# Nanobody mutations against a Flavobacteriales PLAT domain-containing protein

The target was a PLAT domain-containing protein from Flavobacteriales: MKNLKFVFISFSILLMSCHKHNEATNADITLIEPMEGDTLLFGEELHAEGTIVGDGELHGYSLNMINQTTGETLLTKATSDHAETYSFHEHWVNSVTDTSNVKIIVEVELNHDGDMTSKEINVVCLPQ

The starting nanobody, numbered sequentially along its chain, was: EVQLVESGGGLVQAGGSLRLSCVASGIPYFFVFKAWYRQPPGNERDWVATISPASTFYADSVKGRFTVSRDNAKNTLYLQMNSLEPEDTATYYCWDNQNKIWGQGTLVTVSS

In silico complex, binder last:
């Protein structure tokens, strides 16, 4: 029984050491779709697709879409999982009732100190 | 149980300032949008401001006068309201988009 406790202590120390050395200092956020300035017709499907590649271990990301005309959050995807890369492919059908400026925002946490990087693009959504 | 509680509302003269707080309980920290909305008497609930981890967004009617912020250690969302106008009179609500919940609201009355 005493030997198991020693194993736990050693295992914990090793994990802490690995995480500190592998933290990212930067990330490359690529949005494949949509493109800045795209216009979506009513009923057209928006594809929020892209990748996030860190120079080390990343500490989570979020993808959000906000209708800047109404304040409505149209789409949310988030994780706190640690990884060196993320990919996302999310869908939303344009159902706006008025011509709307929509912003897509990707935000990435680089380390446990809360350092962040982000990328955003703007599209126009047309009503019927 | 997840709850949002707004506070800091009250009566203030035009040109004055107030700071609203929204304290969340039972909500772990996440990368999500949090927002302030307001409902003027006899009207629908209108968007005021949204905050994400790295960005802030404002309705045109409040840009330059209101500032949204947060303190993650206290799990608290703030709305600093400056240069208040009678048209800012409303019940102010906070909104957590991850949990899809509203607070109970805090009343702000701006007298001329």
């Amino acid at each position: 029984m005493k030997n198991l406790k020693f194993v736990f202590i050693s295992f914990s120390i090793l994990l802490m050491s690995c995480h500190k050395h592998n933290e990212a200092t930067n990330a490359d956020i690529t949005l494949i779709e949509p493109m800045e300035g795209d216009t979506l017709l009513f009923g057209e499907e928006l594809h929020a697709e892209g990748t996030i590649v860190g120079d080390g271990e990343l500490h989570g990301y979020s993808l959000n879409m906000i209708n800047q005309t109404t304040g409505e959050t149209l789409l949310t995807k988030a994780t706190s999982d640690h990884a060196e890369t993320y990919s996302f492919h999310e869908h939303w059908v344009n159902s706006v009732t008025d011509t709307s400026n929509v912003k897509i925002i990707v935000e990435v946490e680089l380390n446990h100190d809360g350092d962040m990087t982000s990328k955003e693009i703007n599209v126009v959504c047309l009503p019927q | 149980e997840v709850q949002l509680v707004e506070s800091g509302g009250g009566l203030v003269q035009a040109g004055g300032s107030l700071r609203l707080s929204c304290v969340a309980s039972g909500i772990p920290y996440f990368f999500v949008f949090k927002a302030w909305y307001r409902q003027p008497p006899g009207n629908e609930r209108d968007w005021v401001a949204t905050i994400s981890p790295a960005s802030t967004f404002y309705a045109d009617s409040v840009k330059g006068r209101f500032t949204v912020s947060r303190d993650n250690a206290k799990n608290t969302l703030y709305l600093q309201m400056n240069s208040l106008e009678p048209e800012d009179t409303a019940t102010y609500y906070c909104w957590d988009n991850q949990n899809k919940i509203w607070g109970q609201g805090t009343l702000v009355t701006v007298s001329s």

Every structure described here, and every gain or loss in binding, was computed rather than measured.

## Trial 1: F57L

In the starting nanobody, the first template, F57 of CDR2 lay against the target's I66 and K103. Replacing it with leucine made predicted binding stronger, and this variant became the template. L57 kept both partners, although the binder's T50 lost its packing against I66. Leucine may have fitted between the isoleucine and the aliphatic stem of the lysine more comfortably than a flat ring.

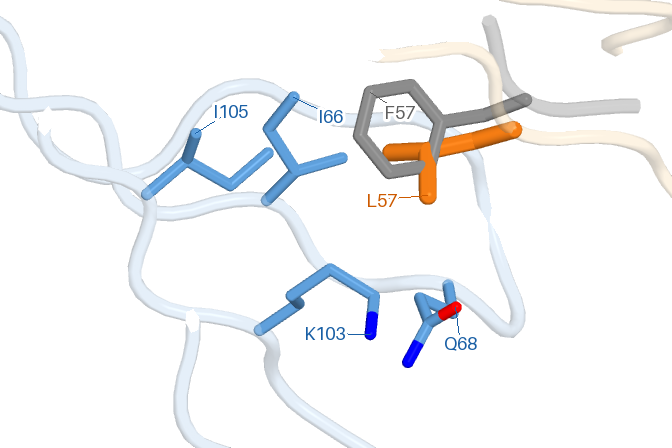
F57L, with the old side chain in gray, the new one in orange, and target residues I66, Q68, K103 and I105 in blue. Each close-up shows one of several predicted models, with close polar atoms joined by dashes; the text follows the consensus of the predictions, so the two can differ.

## Trial 2: A54Y

A54 in CDR2 rested against the target's E107 and hydrogen-bonded to it through the backbone. With tyrosine there, predicted binding was much weaker, and the nanobody could not be placed reliably on the target. A backbone hydrogen bond needs a close approach, which the long, rigid ring probably prevented.

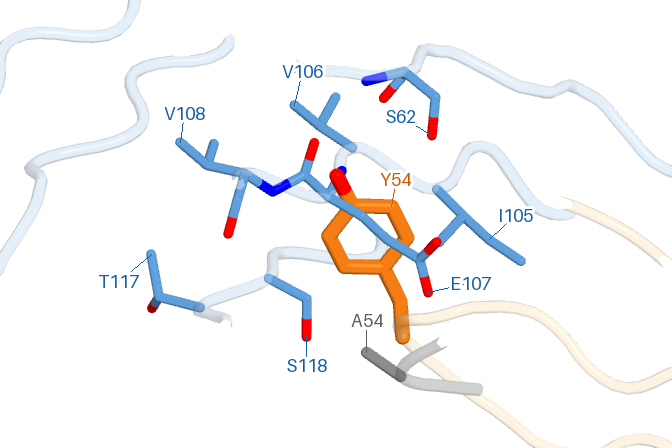
A54Y laid onto the template's pose, near target residues S62, I105, E107 and S118.

## Trial 3: K34M, P53G and N99R

Of these three binder residues, only P53 in CDR2 had a steady partner, the target's M116; K34 in CDR1 and N99 in CDR3 had none. The combination weakened predicted binding and was dropped.

M34 and R99 found no lasting contacts either. G53 made a backbone hydrogen bond to the target's E107 but no longer lay against M116. The binder's F31, F33 and A54 also lost their packing against Y61, I105 and E107, respectively. Trading proline for glycine may have loosened the loop, though its effect could not be separated from the other two.

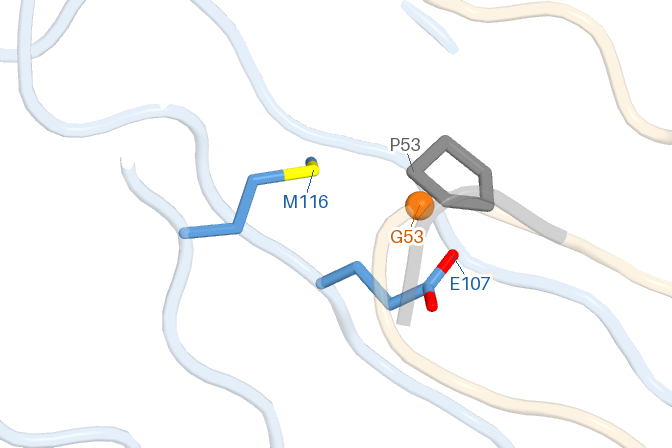
P53G beside target residues E107 and M116.

## Trial 4: F33Y

The ring of F33 in CDR1 covered N64, I66 and I105 on the target's strands. Predicted binding became weaker when a hydroxyl was added to it. Y33 nevertheless kept all those contacts and gained a hydrogen bond to the target's E107. The new bond may not have repaid the cost of stripping water from the hydroxyl, especially at a glutamate that CDR2 already engaged.

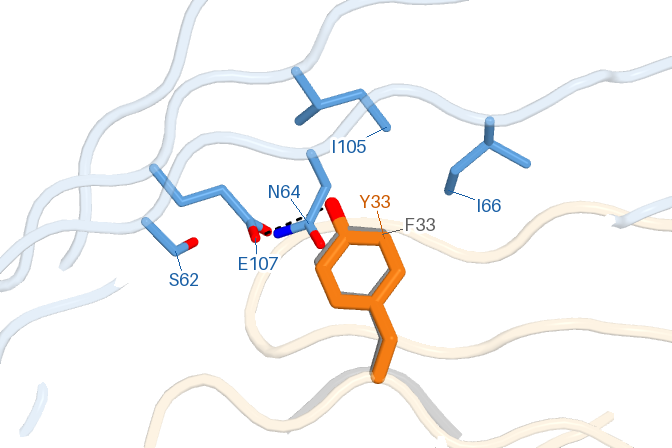
F33Y among target residues S62, N64, I66, I105 and E107.

## Trial 5: S52K

S52 in CDR2 was hydrogen-bonded to the target's E107. Lysine in its place gave much weaker predicted binding, with no dependable model of the complex. A lysine can form a salt bridge with glutamate, but this one was probably too long for the space, and its charge may have ended up beside the target's I66 and I105.

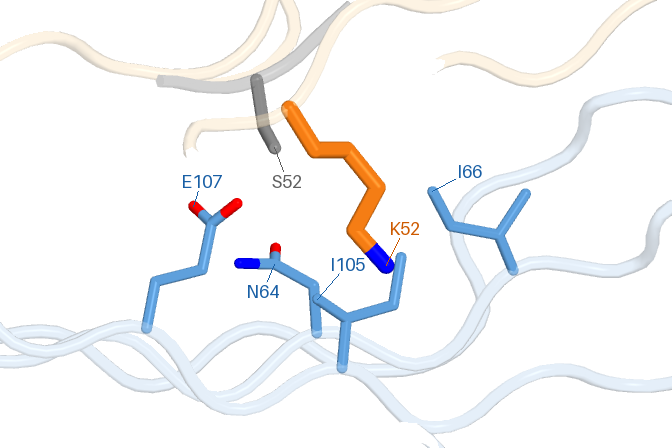
S52K laid onto the template's pose, with target residues N64, I66, I105 and E107.

## Trial 6: Y29T, F33L and L57Y

In CDR1, Y29 had no regular partner and F33 touched the target's N64, I66 and I105, while L57 in CDR2 touched I66 and K103. Changing all three left predicted binding far weaker. No convincing arrangement of the two proteins emerged. Tyrosine did restore a ring at 57, where leucine had outperformed phenylalanine, but any of the mutations could have contributed.

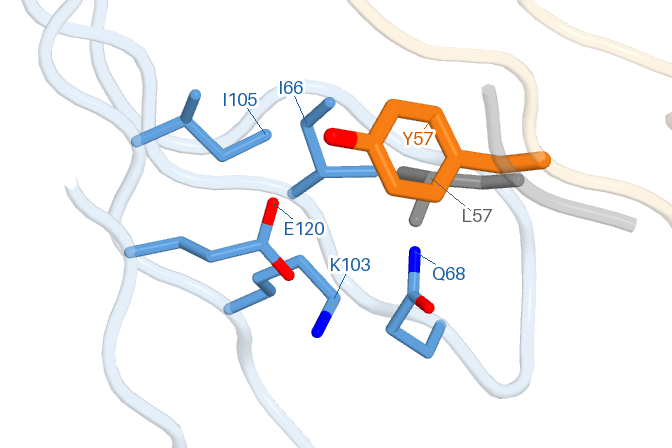
L57Y with target residues I66, Q68, K103, I105 and E120.

## Trial 7: F33D

This trial put aspartate in place of the binder's F33, over the target's N64, I66 and I105. Predicted binding weakened sharply, and the nanobody's position became uncertain. The likely trouble was a carboxylate facing two isoleucines, poorly solvated and close to the like charge of the target's E107.

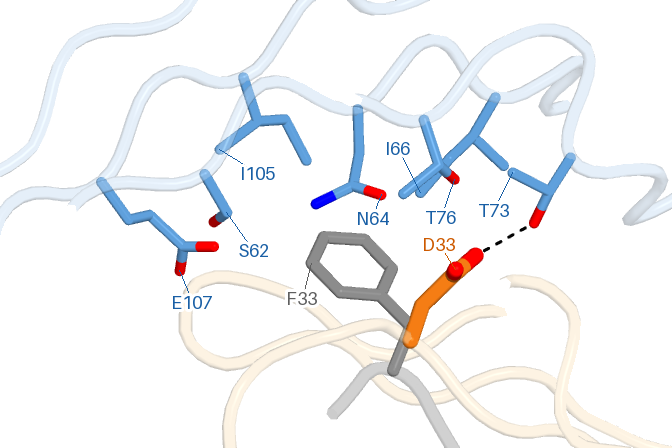
F33D with nearby target residues, including N64, I66, I105 and E107.

## Trial 8: F33Y, T50H and S55L

Here the mutation of F33, which contacted the target's N64, I66 and I105, came with two in CDR2. T50 only grazed I66 and G71. S55 sat against I105 and hydrogen-bonded to E107 and E120, with a backbone bond to E107 as well.

The variant was predicted to bind much more weakly, and its interface could not be modelled with confidence. F33Y had already been unfavorable alone. Removing the serine hydroxyl from two glutamates plausibly added to the loss, as might crowding from the histidine.

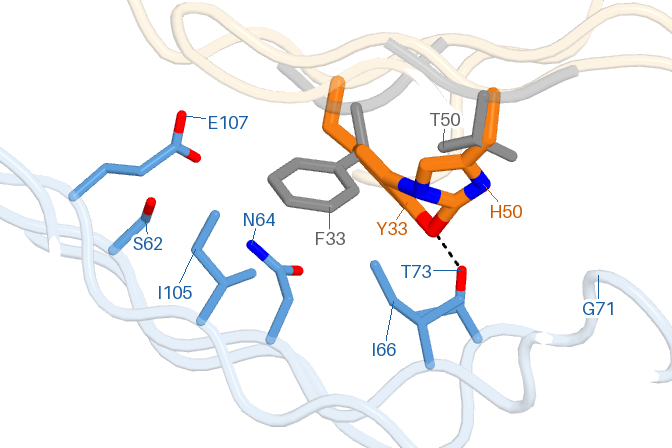
F33Y and T50H near target residues N64, I66, G71, I105 and E107.

## Trial 9: L57V

The binder's L57, lying on the target's I66 and K103, was shortened to valine. Weaker predicted binding followed, so leucine stayed. V57 touched K103 and Q68 but had lost I66. Taken with the first trial, this suggested a preference for a side chain long enough to reach I66 yet less bulky than a ring.

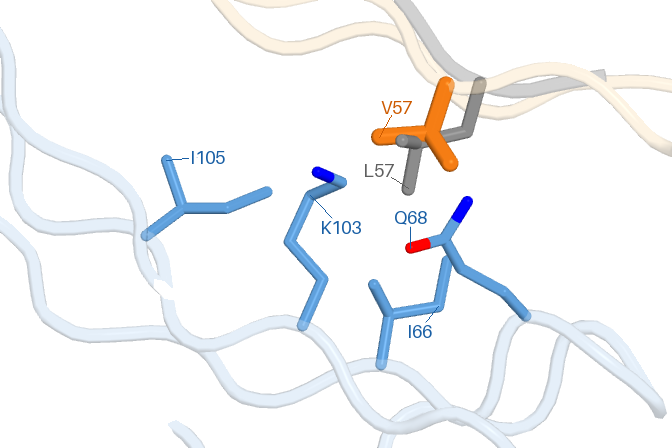
L57V beside target residues I66, Q68, K103 and I105.

## Trial 10: F33T

Threonine replaced the binder's F33, still in contact with the target's N64, I66 and I105 in the template. The result was far weaker predicted binding, without a trustworthy pose. A small, partly polar side chain presumably supplied too little hydrophobic surface at this spot.

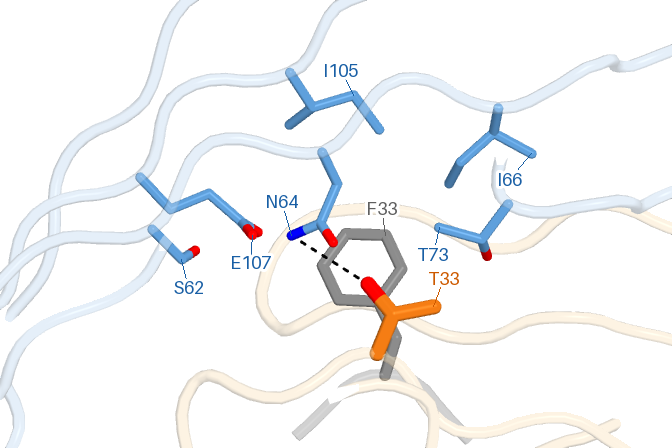
F33T facing target residues N64, I66, T73 and I105.

## Trial 11: F33I

The same phenylalanine, over the target's N64, I66 and I105, was next changed to isoleucine. Predicted binding was stronger, and I33 joined L57 in the template.

I33 retained only the contact with N64, but elsewhere the binder's F30 gained packing against E109, and P53 against E107. A more compact residue may have let the neighboring loops settle closer. Since threonine is also β-branched and had fared badly, isoleucine's larger, wholly nonpolar side chain probably mattered more than branching alone.

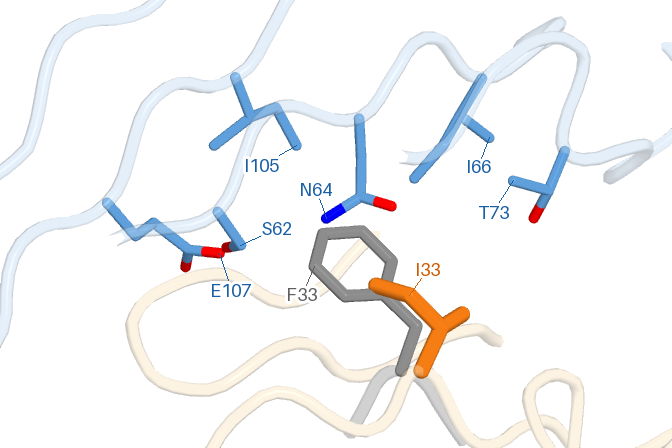
F33I among target residues S62, N64, I66, T73, I105 and E107.

## Trial 12: F31Y, P53M and L57G

F31 in CDR1 lay along the target's G60, Y61 and S62. In CDR2, P53 met E107 and M116, and L57 met I66 and K103. Together the three mutations made predicted binding much weaker.

Y31 contacted A78 instead of its former partners, and G57 merely brushed Q68. M53 kept the proline's contacts and added a backbone hydrogen bond to E107, but the binder's A54 lost its packing against E107, and S55 its bond to E120. Removing the leucine was a likely cause, given the result with valine, though the shift at 31 may also have counted.

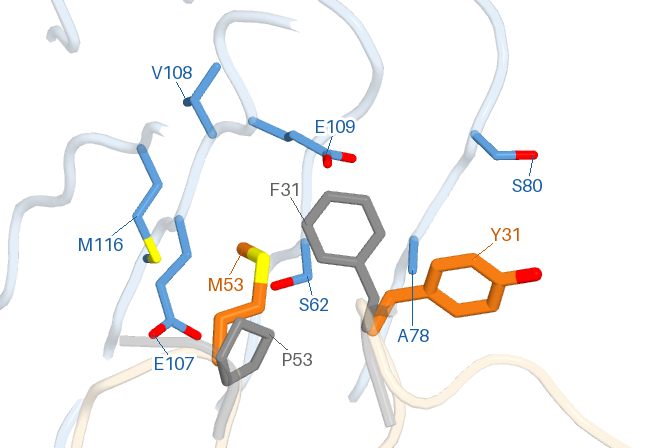
F31Y and P53M with target residues including S62, A78, E107 and M116.

## Trial 13: F30W, I33G and P53A

In the template's CDR1, F30 touched the target's E109 and M116, and I33 touched N64; P53 in CDR2 touched E107 and M116. Predicted binding was far weaker for the triple mutant, which had no well-defined place on the target. Glycine at 33 would be expected to leave a cavity, in keeping with the poor showing of small residues there, but the other mutations were not tested alone.

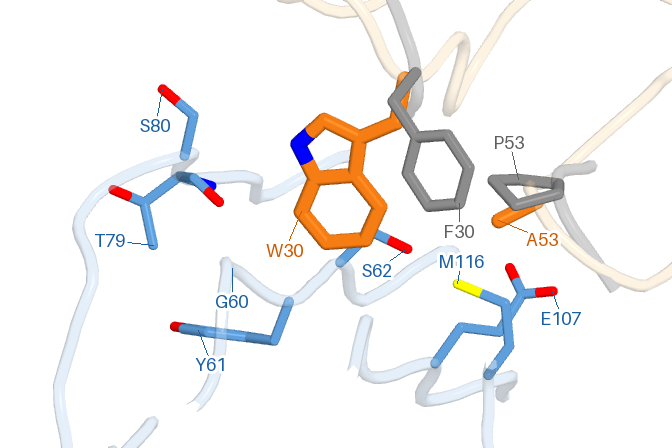
F30W and P53A near target residues G60, Y61, S62, E107 and M116.

## Trial 14: V32N, S52V and A54I

V32 in CDR1 made no consistent contact. In CDR2, S52 hydrogen-bonded to the target's E107, while A54 leaned on that glutamate and bonded to it through the backbone. With all three mutated, predicted binding became much stronger, and the set was carried into the template.

V52 gave up the hydrogen bond and nestled against N64, I66 and I105, the target patch that F33 had once covered. I54 kept the backbone bond to E107 and reached M116, whereas N32 found no steady partner. The binder's F31 left G60 and gained A78, T79 and S80, while F30 lost E109 and S55 lost its bond to E120. Added hydrophobic burial by CDR2 seemed the likeliest explanation, although no single mutation could be credited.

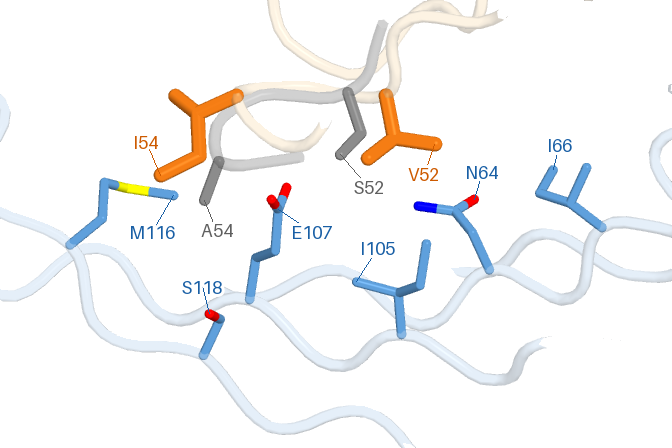
S52V and A54I with target residues N64, I66, I105, E107, M116 and S118.

## Trial 15: Y29V

Y29 in CDR1 made only glancing contact with the target's A78. Valine there weakened predicted binding, and the tyrosine was kept. V29 had no stable contact, and the binder's F31 and I33 lost T79 and T73, respectively. The tyrosine may therefore have acted indirectly, by supporting the shape of CDR1.

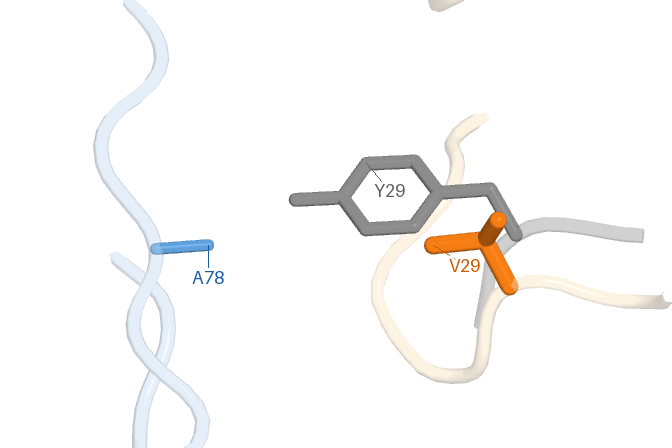
Y29V beside target residue A78.

## Trial 16: V52H

The binder's V52, seated on the target's N64, I66 and I105, was exchanged for histidine. This variant had much weaker predicted binding and yielded no reliable complex. Like lysine earlier, histidine was probably too large and polar for a space that had accepted serine and valine.

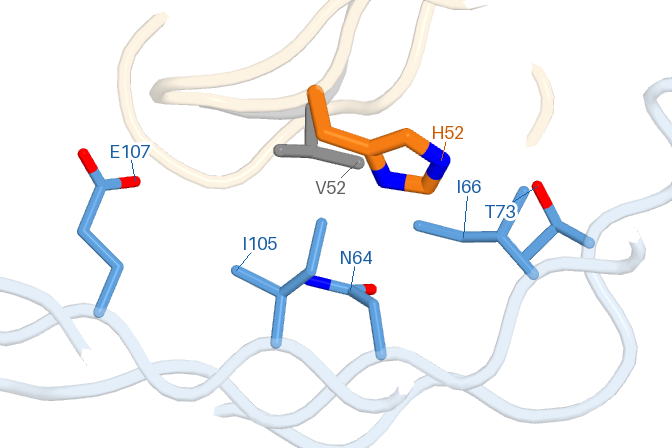
V52H among target residues N64, I66, T73, I105 and E107.

## The design with V32N, F33I, S52V, A54I and F57L

The best design came from trial 14 and had much stronger predicted binding than the starting nanobody, with a confidently modelled interface. Its sequence was: EVQLVESGGGLVQAGGSLRLSCVASGIPYFFNIKAWYRQPPGNERDWVATIVPISTLYADSVKGRFTVSRDNAKNTLYLQMNSLEPEDTATYYCWDNQNKIWGQGTLVTVSS

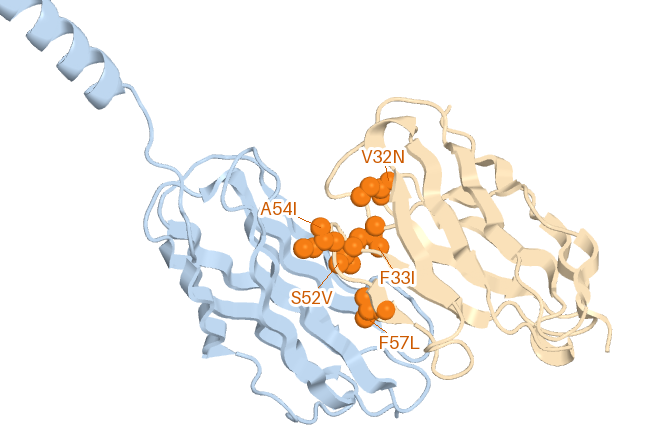
The whole final complex, with the target in pale blue, the binder in pale orange and the side chains that differ from the start as orange spheres.

## What the predictions favored

Against this target, the predictions favored aliphatic side chains on the strand surface formed by N64, I66, K103 and I105. The binder supplied isoleucine at 33, valine at 52 and leucine at 57, and isoleucine at 54 extended the cover to M116. The gains at 33 and 57 were shown individually, and those at 52 and 54 only together with V32N.

The main polar anchor was the target's E107, held by the backbones of the binder's I54 and S55 and by the S55 hydroxyl, with P53 alongside. Around this core, the binder's F31 spread over Y61, S62 and A78 to S80, and F30 met M116. Framework residues Y37 and W47 and CDR3's N97, none of them varied, engaged the target loop from Q68 to T73.

The predictions disfavored polar or charged residues at binder position 33, large polar ones at 52, tyrosine at 54, and valine in place of either L57 or the peripheral Y29. Extra hydrogen bonds to E107 did not ensure stronger predicted binding. The favored designs combined well-fitted nonpolar side chains with a CDR2 backbone that stayed bonded to that glutamate.